Student: The target is a DUF302 domain-containing protein from Alphaproteobacteria: MIPEGMTVHSSRHEVAATMDRLVQAVAAHNMSVFARIDHAAAAAKAGLTLRPTELLIFGNPGAGTLLMQAAQSIGIDLPLKALVWEEADGTVWLGFQMPHWLAGRHAIGGHDAILDAMTDALGVLGQAATGHPGQERA

The starting nanobody is: QVQLVESGGGLVQPGGSLRLSCVASGFTLSGYLMNWFRQAPGKEREFVAGVRPGGSRTYYADSVKGRFTVSRDDAKNTVYLQMNSLKPEDTGVYYCKRVVYDDEPDLWGQGTQVTVSS

A model of the two together, with the target as the first chain:
């Protein structure tokens, strides 16, 4: 089940490779990577087991600032986050926060152009990272 | 037409071995994660084993680890499941599945029956 406010893509690549590809795509689109967190490695340091799971914190300060000017509280949800994880059967997912959902959470209205652009960028990043040709293939 | 065809099932005593084959036609296996599932009477299909392209990584359900080995021969467009130390609870219909990447339909084989009983 996909959590509310999250879109997911299946990846043909393993978790680390999917994340490496995502990092490259973020840089190619003039965005910044702020953090890459390996949840499975953190679990191992705590003596626990977690299937491969990595988080990326990334974004564009310009777009983020405009949204925070509308409601500073959205800063708790920015920069955007992507999660890449592996299921028990080997399926790999890449999930993104949905910009419009986040804006709605903070009662932000009237920023559809920015939110649509962010959504489109996430689609392009997702396709590059997962090795899929795109949403419109069907 | 694309399809997966399983073979190699049969009746075997507990502790015995079987090797299942899954032959793909109409597409090339080489780019896909391939999984084996099984379904016991009255139960839902459950994951058994999986193998990534080139055999780079394998996955096993806890109930079969150490007893089953999944492999592939991409030149023969075939996936294998070697089942050793078989138990009655391994009984079921075994299905090969091509793991779906967005917008592709699920592809399952017809299944092959494995029965483990004395």
């Amino acid at each position: 089940m996909i959590p509310e406010g999250m879109t997911v893509h299946s990846s043909r690549h393993e978790v680390a490779a999917t994340m490496d590809r995502l990092v490259q795509a973020v840089a190619a689109h003039n965005m910044s990577v702020f953090a890459r967190i390996d949840h499975a490695a953190a679990a191992a340091k705590a003596g626990l087991t977690l299937r491969p799971t990595e988080l990326l914190i990334f974004g564009n300060p310009g777009a983020g600032t405009l949204l925070m000017q509308a409601a500073q509280s959205i800063g708790i949800d920015l920069p955007l986050k992507a999660l890449v994880w592996e299921e028990a059967d080997g399926t790999v997912w890449l999930g993104f926060q949905m910009p419009h959902w986040l804006a709605g959470r903070h009662a932000i209205g009237g920023h559809d152009a920015i939110l649509d652009a962010m959504t489109d960028a996430l689609g392009v990043l997702g396709q590059a990272a997962t090795g899929h040709p795109g949403q419109e293939r069907a | 037409q694309v399809q997966l065809v399983e073979s190699g099932g049969g009746l075997v005593q507990p502790g015995g071995s079987l090797r299942l084959s899954c032959v793909a036609s109409g597409f090339t296996l080489s780019g896909y994660l391939m999984n084996w599932f099984r379904q016991a009477p009255g139960k839902e299909r459950e994951f058994v084993a999986g193998v990534r392209p080139g055999g780079s990584r394998t996955y096993y359900a806890d109930s079969v680890k150490g007893r089953f080995t999944v492999s592939r021969d991409d030149a023969k467009n075939t996936v294998y499941l070697q089942m050793n130390s078989l138990k009655p609870e391994d009984t079921g219909v075994y299905y090969c599945k091509r793991v779906v990447y967005d917008d592709e339909p699920d592809l399952w084989g017809q299944g092959t029956q494995v029965t483990v009983s004395s």

Where do they meet?

Tutor: At strands and loops spanning target residues V8 to E14 and E86 to V92. Nanobody numbering here is sequential along the chain. The structures and outcomes we discuss are all computed, not measured.

Student: The first round changes binder Y to D at position 32, in CDR1, and V to G at position 100, in CDR3. Y32 has no steady contact, and V100 grazes target S10. Does the variant hold on as well as before?

Tutor: Yes, and even better, by prediction, so it becomes the running best. D32 makes no steady contact, G100 still grazes S10, and binder Y101 leaves target H132. The contacts don't explain the gain.

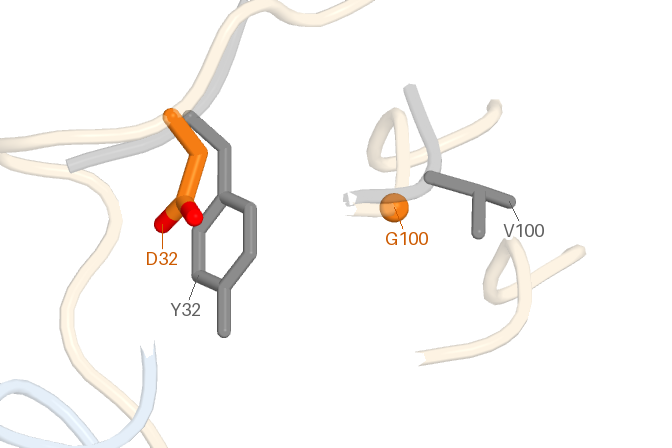
V to G at position 100 and Y to D at position 32, with old side chains gray and new ones orange; target residues, blue in close-ups, are too distant to appear. Throughout, dashed lines are the polar contacts of just the one model drawn; a bond that most other predictions lack is treated as absent in the text.

Student: Binder R57, in CDR2, lies against target E14 and forms a salt bridge with E86. D102, in CDR3, hydrogen-bonds through its backbone to target S10. With R to Y at position 57 and D to E at position 102, which way would binding move?

Tutor: Downward, the model predicts. E102 keeps the backbone bond, Y57 still touches E14, and binder Y101 gains contact with target T130. But the salt bridge is gone, which probably matters.

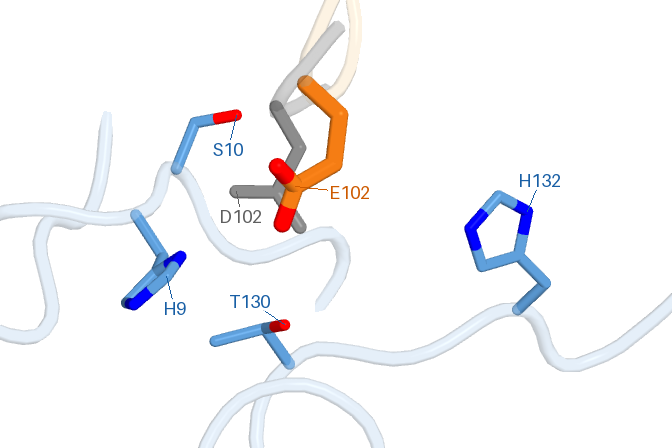
D to E at position 102, with target H9, S10, T130 and H132.

Student: Binder R52, in CDR2, hydrogen-bonds to the backbone of target R12 and G90 and rests on E14. R98, in CDR3, has no steady partner. How would you characterise R to H at position 52 with R to Y at position 98?

Tutor: Severely impaired binding is predicted, with no reliable docking arrangement. Histidine may be too short to span both target loops, though the change at 98 could also be responsible.

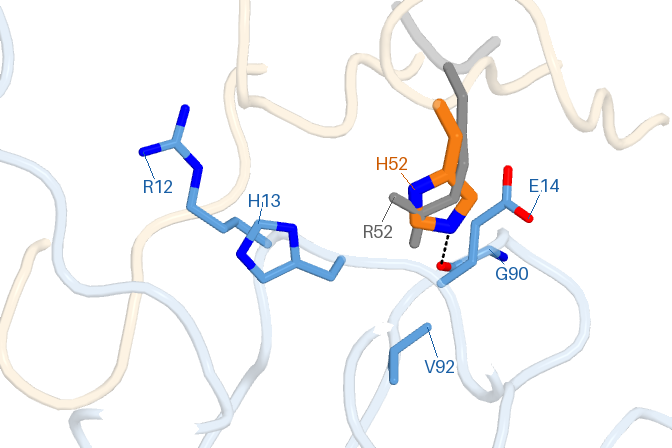
R to H at position 52, with target R12, E14 and G90.

Student: Take R to G at position 57 and D to S at position 102, where the old residues touch target E14, E86 and S10. Beneficial, detrimental or neutral?

Tutor: Detrimental, as modelled. Neither new residue keeps a steady contact, so losing the salt bridge, the backbone bond or both could explain it.

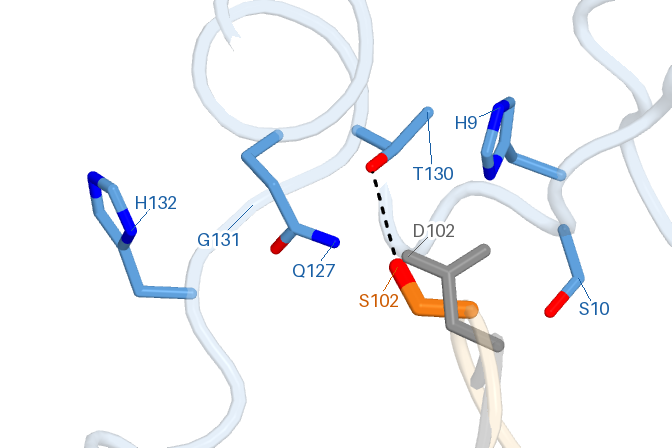
D to S at position 102, with target H9, S10 and H132.

Student: Binder N35, in CDR1, hydrogen-bonds to the backbone of target D89. Y59, in CDR2, hydrogen-bonds to E86 and lies across E86, D89 and G90. Say we make N to H at position 35 and Y to S at position 59. Gain, loss or no real change?

Tutor: A large predicted loss, and the complex can't be placed with confidence. Serine presumably can't cover the loop as tyrosine does, but histidine may also fit badly.

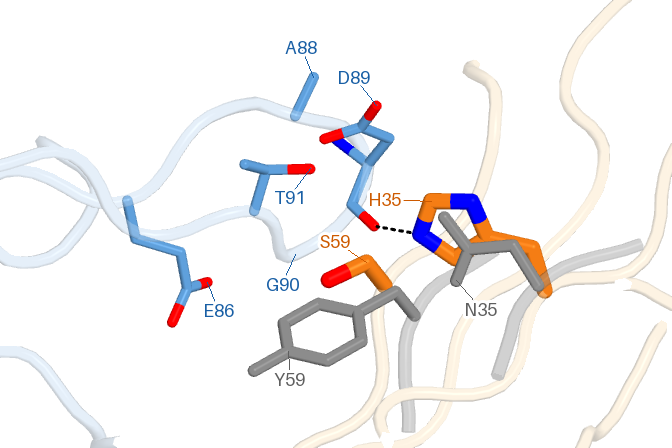
Y to S at position 59 and N to H at position 35, with target E86, D89 and G90.

Student: Binder L33, in CDR1, sits against target G90, and R57 pairs with E86. With L to R at position 33 and R to Y at position 57, does the nanobody hold on as well?

Tutor: No, it is predicted to hold less well. R33 hydrogen-bonds to the backbone of D89 and G90, and Y57 to E86. However, binder Y59 loses E86, and binder G31 loses its backbone bond to target R12. The new bonds apparently don't repay these losses and the missing salt bridge.

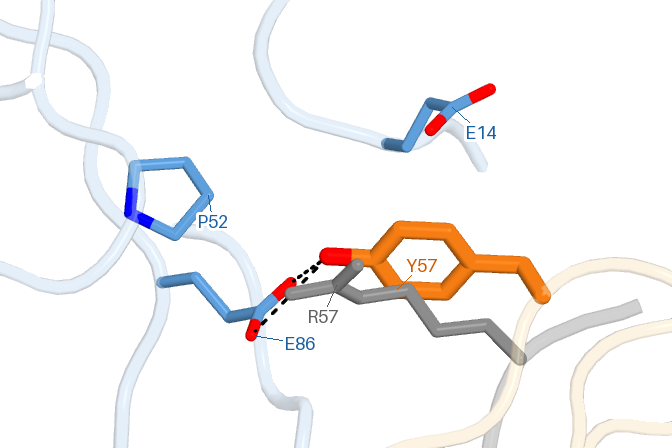
R to Y at position 57, with target E14, P52 and E86.

Student: Suppose the running best acquires only R to K at position 57, replacing the arginine beside target E14 and E86. Where would binding go?

Tutor: Probably nowhere; the prediction stays about flat, and the running best keeps arginine. Lysine gives up the packing on E14 but preserves the salt bridge with E86, suggesting that charge matters more than exact shape.

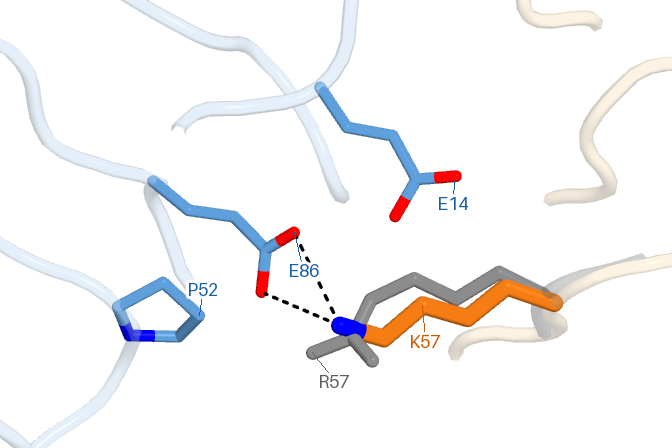
R to K at position 57, with target E14, P52 and E86.

Student: And how would you describe R to F at position 57, replacing that same partner of E14 and E86?

Tutor: Impaired binding, by prediction. Phenylalanine does the reverse of lysine, keeping the packing and losing the salt bridge. Together, these single changes point to positive charge as what this acidic patch favors.

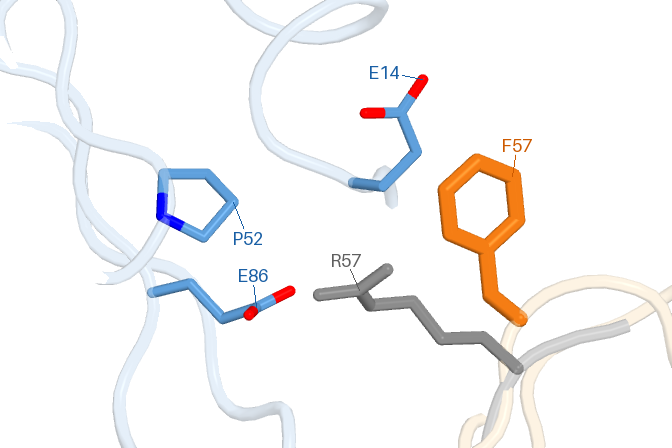
R to F at position 57, with target E14, P52 and E86.

Student: Binder R52 links target R12 and G90, while Y59 covers E86, D89 and G90. Which label fits R to T at position 52 with Y to A at position 59?

Tutor: Strongly detrimental, in the prediction, with no trustworthy binding geometry. Both replacements are much shorter and likely fall short of those partners, though we can't divide the blame.

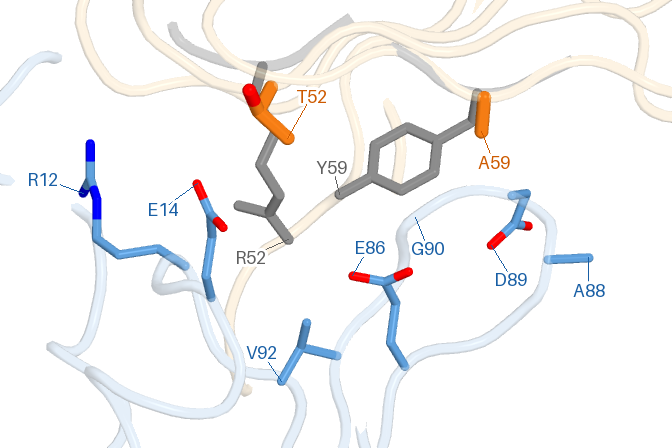
R to T at position 52 and Y to A at position 59, overlaid on the earlier design's pose, with target R12, E14, E86 and G90.

Student: In CDR3, Y101 leans on target R12, and D102 has its backbone bond to S10. Gain or loss from Y to R at position 101 and D to R at position 102?

Tutor: A heavy computed loss, leaving the docking uncertain. Adding positive charges and removing a negative one near target R12 may cause repulsion.

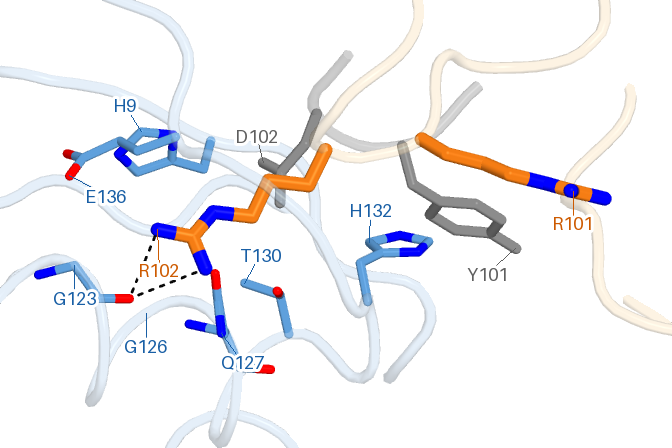
D to R at position 102 and Y to R at position 101, with target H9, H132 and E136.

Student: Binder S30, in CDR1, has no steady contact, and Y101 touches target R12. Does the grip hold with S to I at position 30 and Y to L at position 101?

Tutor: Yes, about as well, the model says, and neither change is kept. I30 finds no partner, L101 packs along target S10, S11 and R12, and binder D32 gains a salt bridge with target R137. An aromatic ring seems optional at 101.

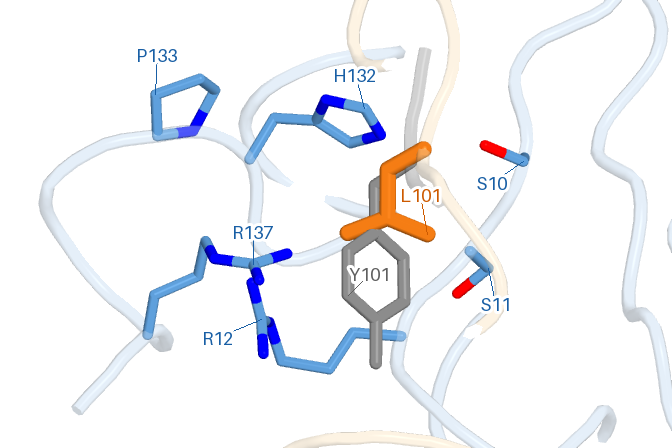
Y to L at position 101, with target S10, S11, R12 and R137.

Student: Binder N35 bonds to the backbone of target D89, and V99, in CDR3, brushes T91. Which way would N to K at position 35 with V to Q at position 99 move binding?

Tutor: Upward, by prediction, and both enter the running best. K35 keeps the backbone bond, packs against D89, and adds a salt bridge to it and a hydrogen bond to T91. Q99 still only brushes T91. Binder D102 gains hydrogen bonds to target H9 and S10, and binder E104 pairs with target R12. Lysine's reach and charge plausibly help, though its effect isn't isolated.

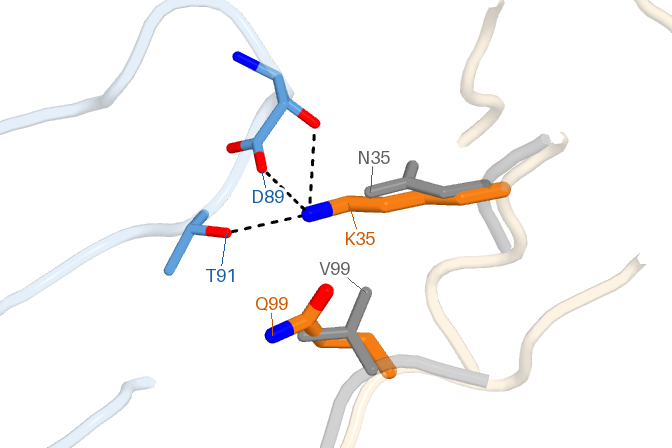
N to K at position 35 and V to Q at position 99, with target D89 and T91.

Student: Binder F27, in CDR1, has no steady contact, and S56, in CDR2, skims target E14. What is the outcome of F to V at position 27 with S to G at position 56?

Tutor: Essentially unchanged predicted binding, so the running best stands. Neither new residue steadily touches the target, although binder D102 now meets target H132. Both positions look peripheral.

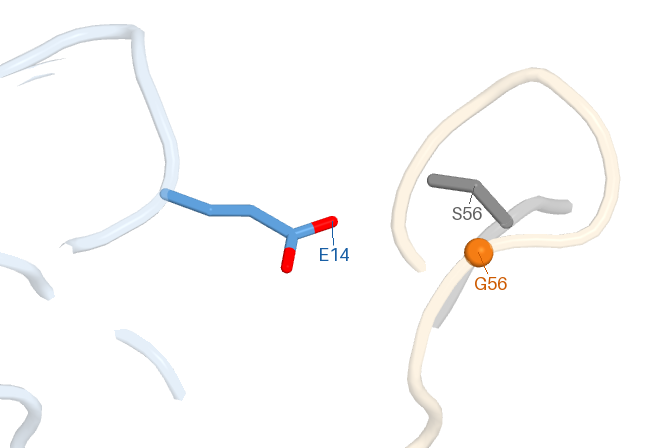
S to G at position 56, with target E14.

Student: Binder K35 engages target D89 and T91, while T58, in CDR2, has no steady partner. How would you label K to N at position 35 with T to P at position 58?

Tutor: Highly detrimental, as computed, with no dependable pose. Asparagine can't form the salt bridge, but earlier designs dock with it. That casts suspicion on proline, which may distort the backbone between binder R57 and Y59.

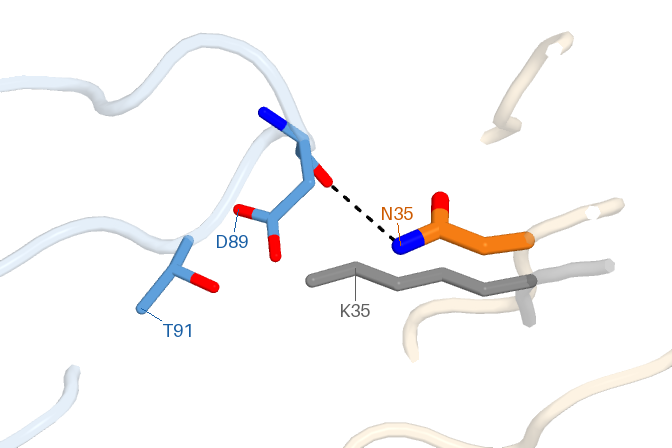
K to N at position 35, with target D89 and T91.

Student: In the running best, binder L33 only lightly touches target G90 and T91. Say we make L to F at position 33. Gain, loss or no real change?

Tutor: A predicted gain, and it is carried forward. F33 packs against G90. Glycine has no side chain, so its exposed backbone likely suits a broad, flat ring.

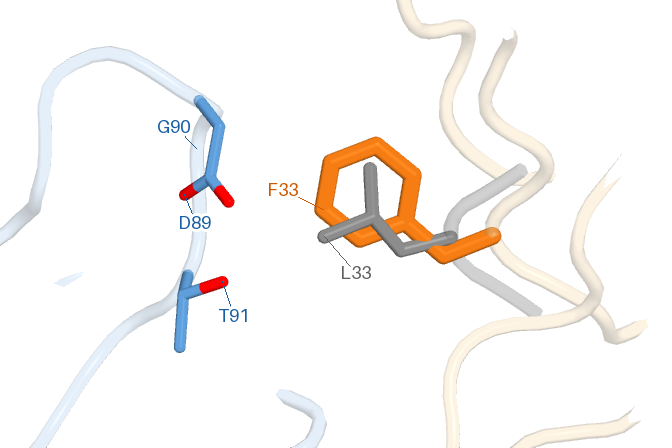
L to F at position 33, with target D89, G90 and T91.

Student: Binder Y59 still hydrogen-bonds to target E86 and covers E86, D89 and G90. Does the nanobody hold on as well after Y to R at position 59?

Tutor: No, its predicted hold is weaker. R59 forms a salt bridge with E86 and bonds to the backbone of A88, but it sits near the target's positively charged R51, and binder R57 loses its own bridge to E86. It seems to trade one bridge for another while sacrificing the ring's packing.

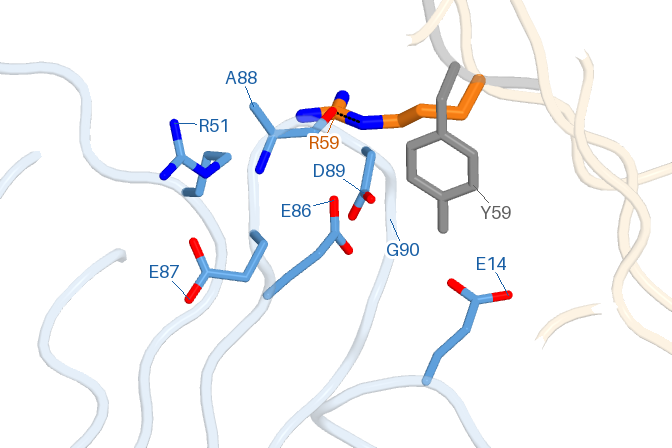
Y to R at position 59, with target R51, E86 and A88.

Student: Which design is best overall?

Tutor: The one with D32, F33, K35, Q99 and G100. It has a confidently modelled interface and is predicted to bind far better than the start: QVQLVESGGGLVQPGGSLRLSCVASGFTLSGDFMKWFRQAPGKEREFVAGVRPGGSRTYYADSVKGRFTVSRDDAKNTVYLQMNSLKPEDTGVYYCKRQGYDDEPDLWGQGTQVTVSS

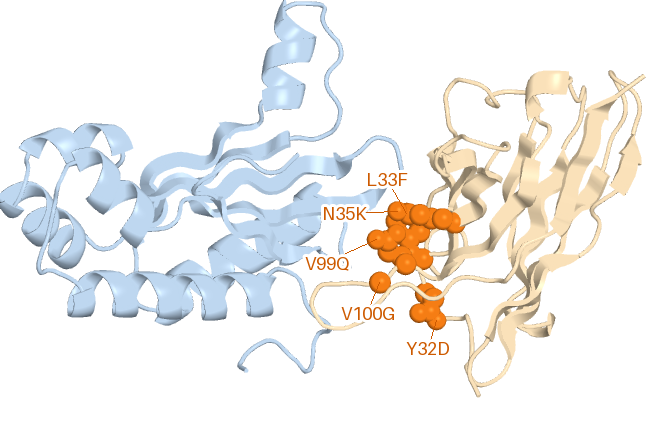
The final complex, target pale blue and binder pale orange, with side chains that differ from the start as orange spheres.

Student: What does this target want from a binder?

Tutor: Around its acidic loop, the predictions favor well-placed positive charges: arginine or lysine at binder position 57 for target E86, and probably lysine at 35 for D89. They favor rings against that loop too, with F33 on G90 and Y59 across E86, D89 and G90. Framework F47 also rests on D89, though it is never varied.

Binder R52 looks worth keeping for its reach to the backbones of target R12 and G90. In CDR3, the favored design has a bulky, uncharged residue at 101, D102 bonding to target H9 and S10, and E104 pairing with R12.

The predictions argue against uncharged residues at 57 and arginine at 59. With less certainty, because these come only in pairs, they also disfavor shorter side chains at 52 and 59, proline at 58, and arginines at 101 and 102.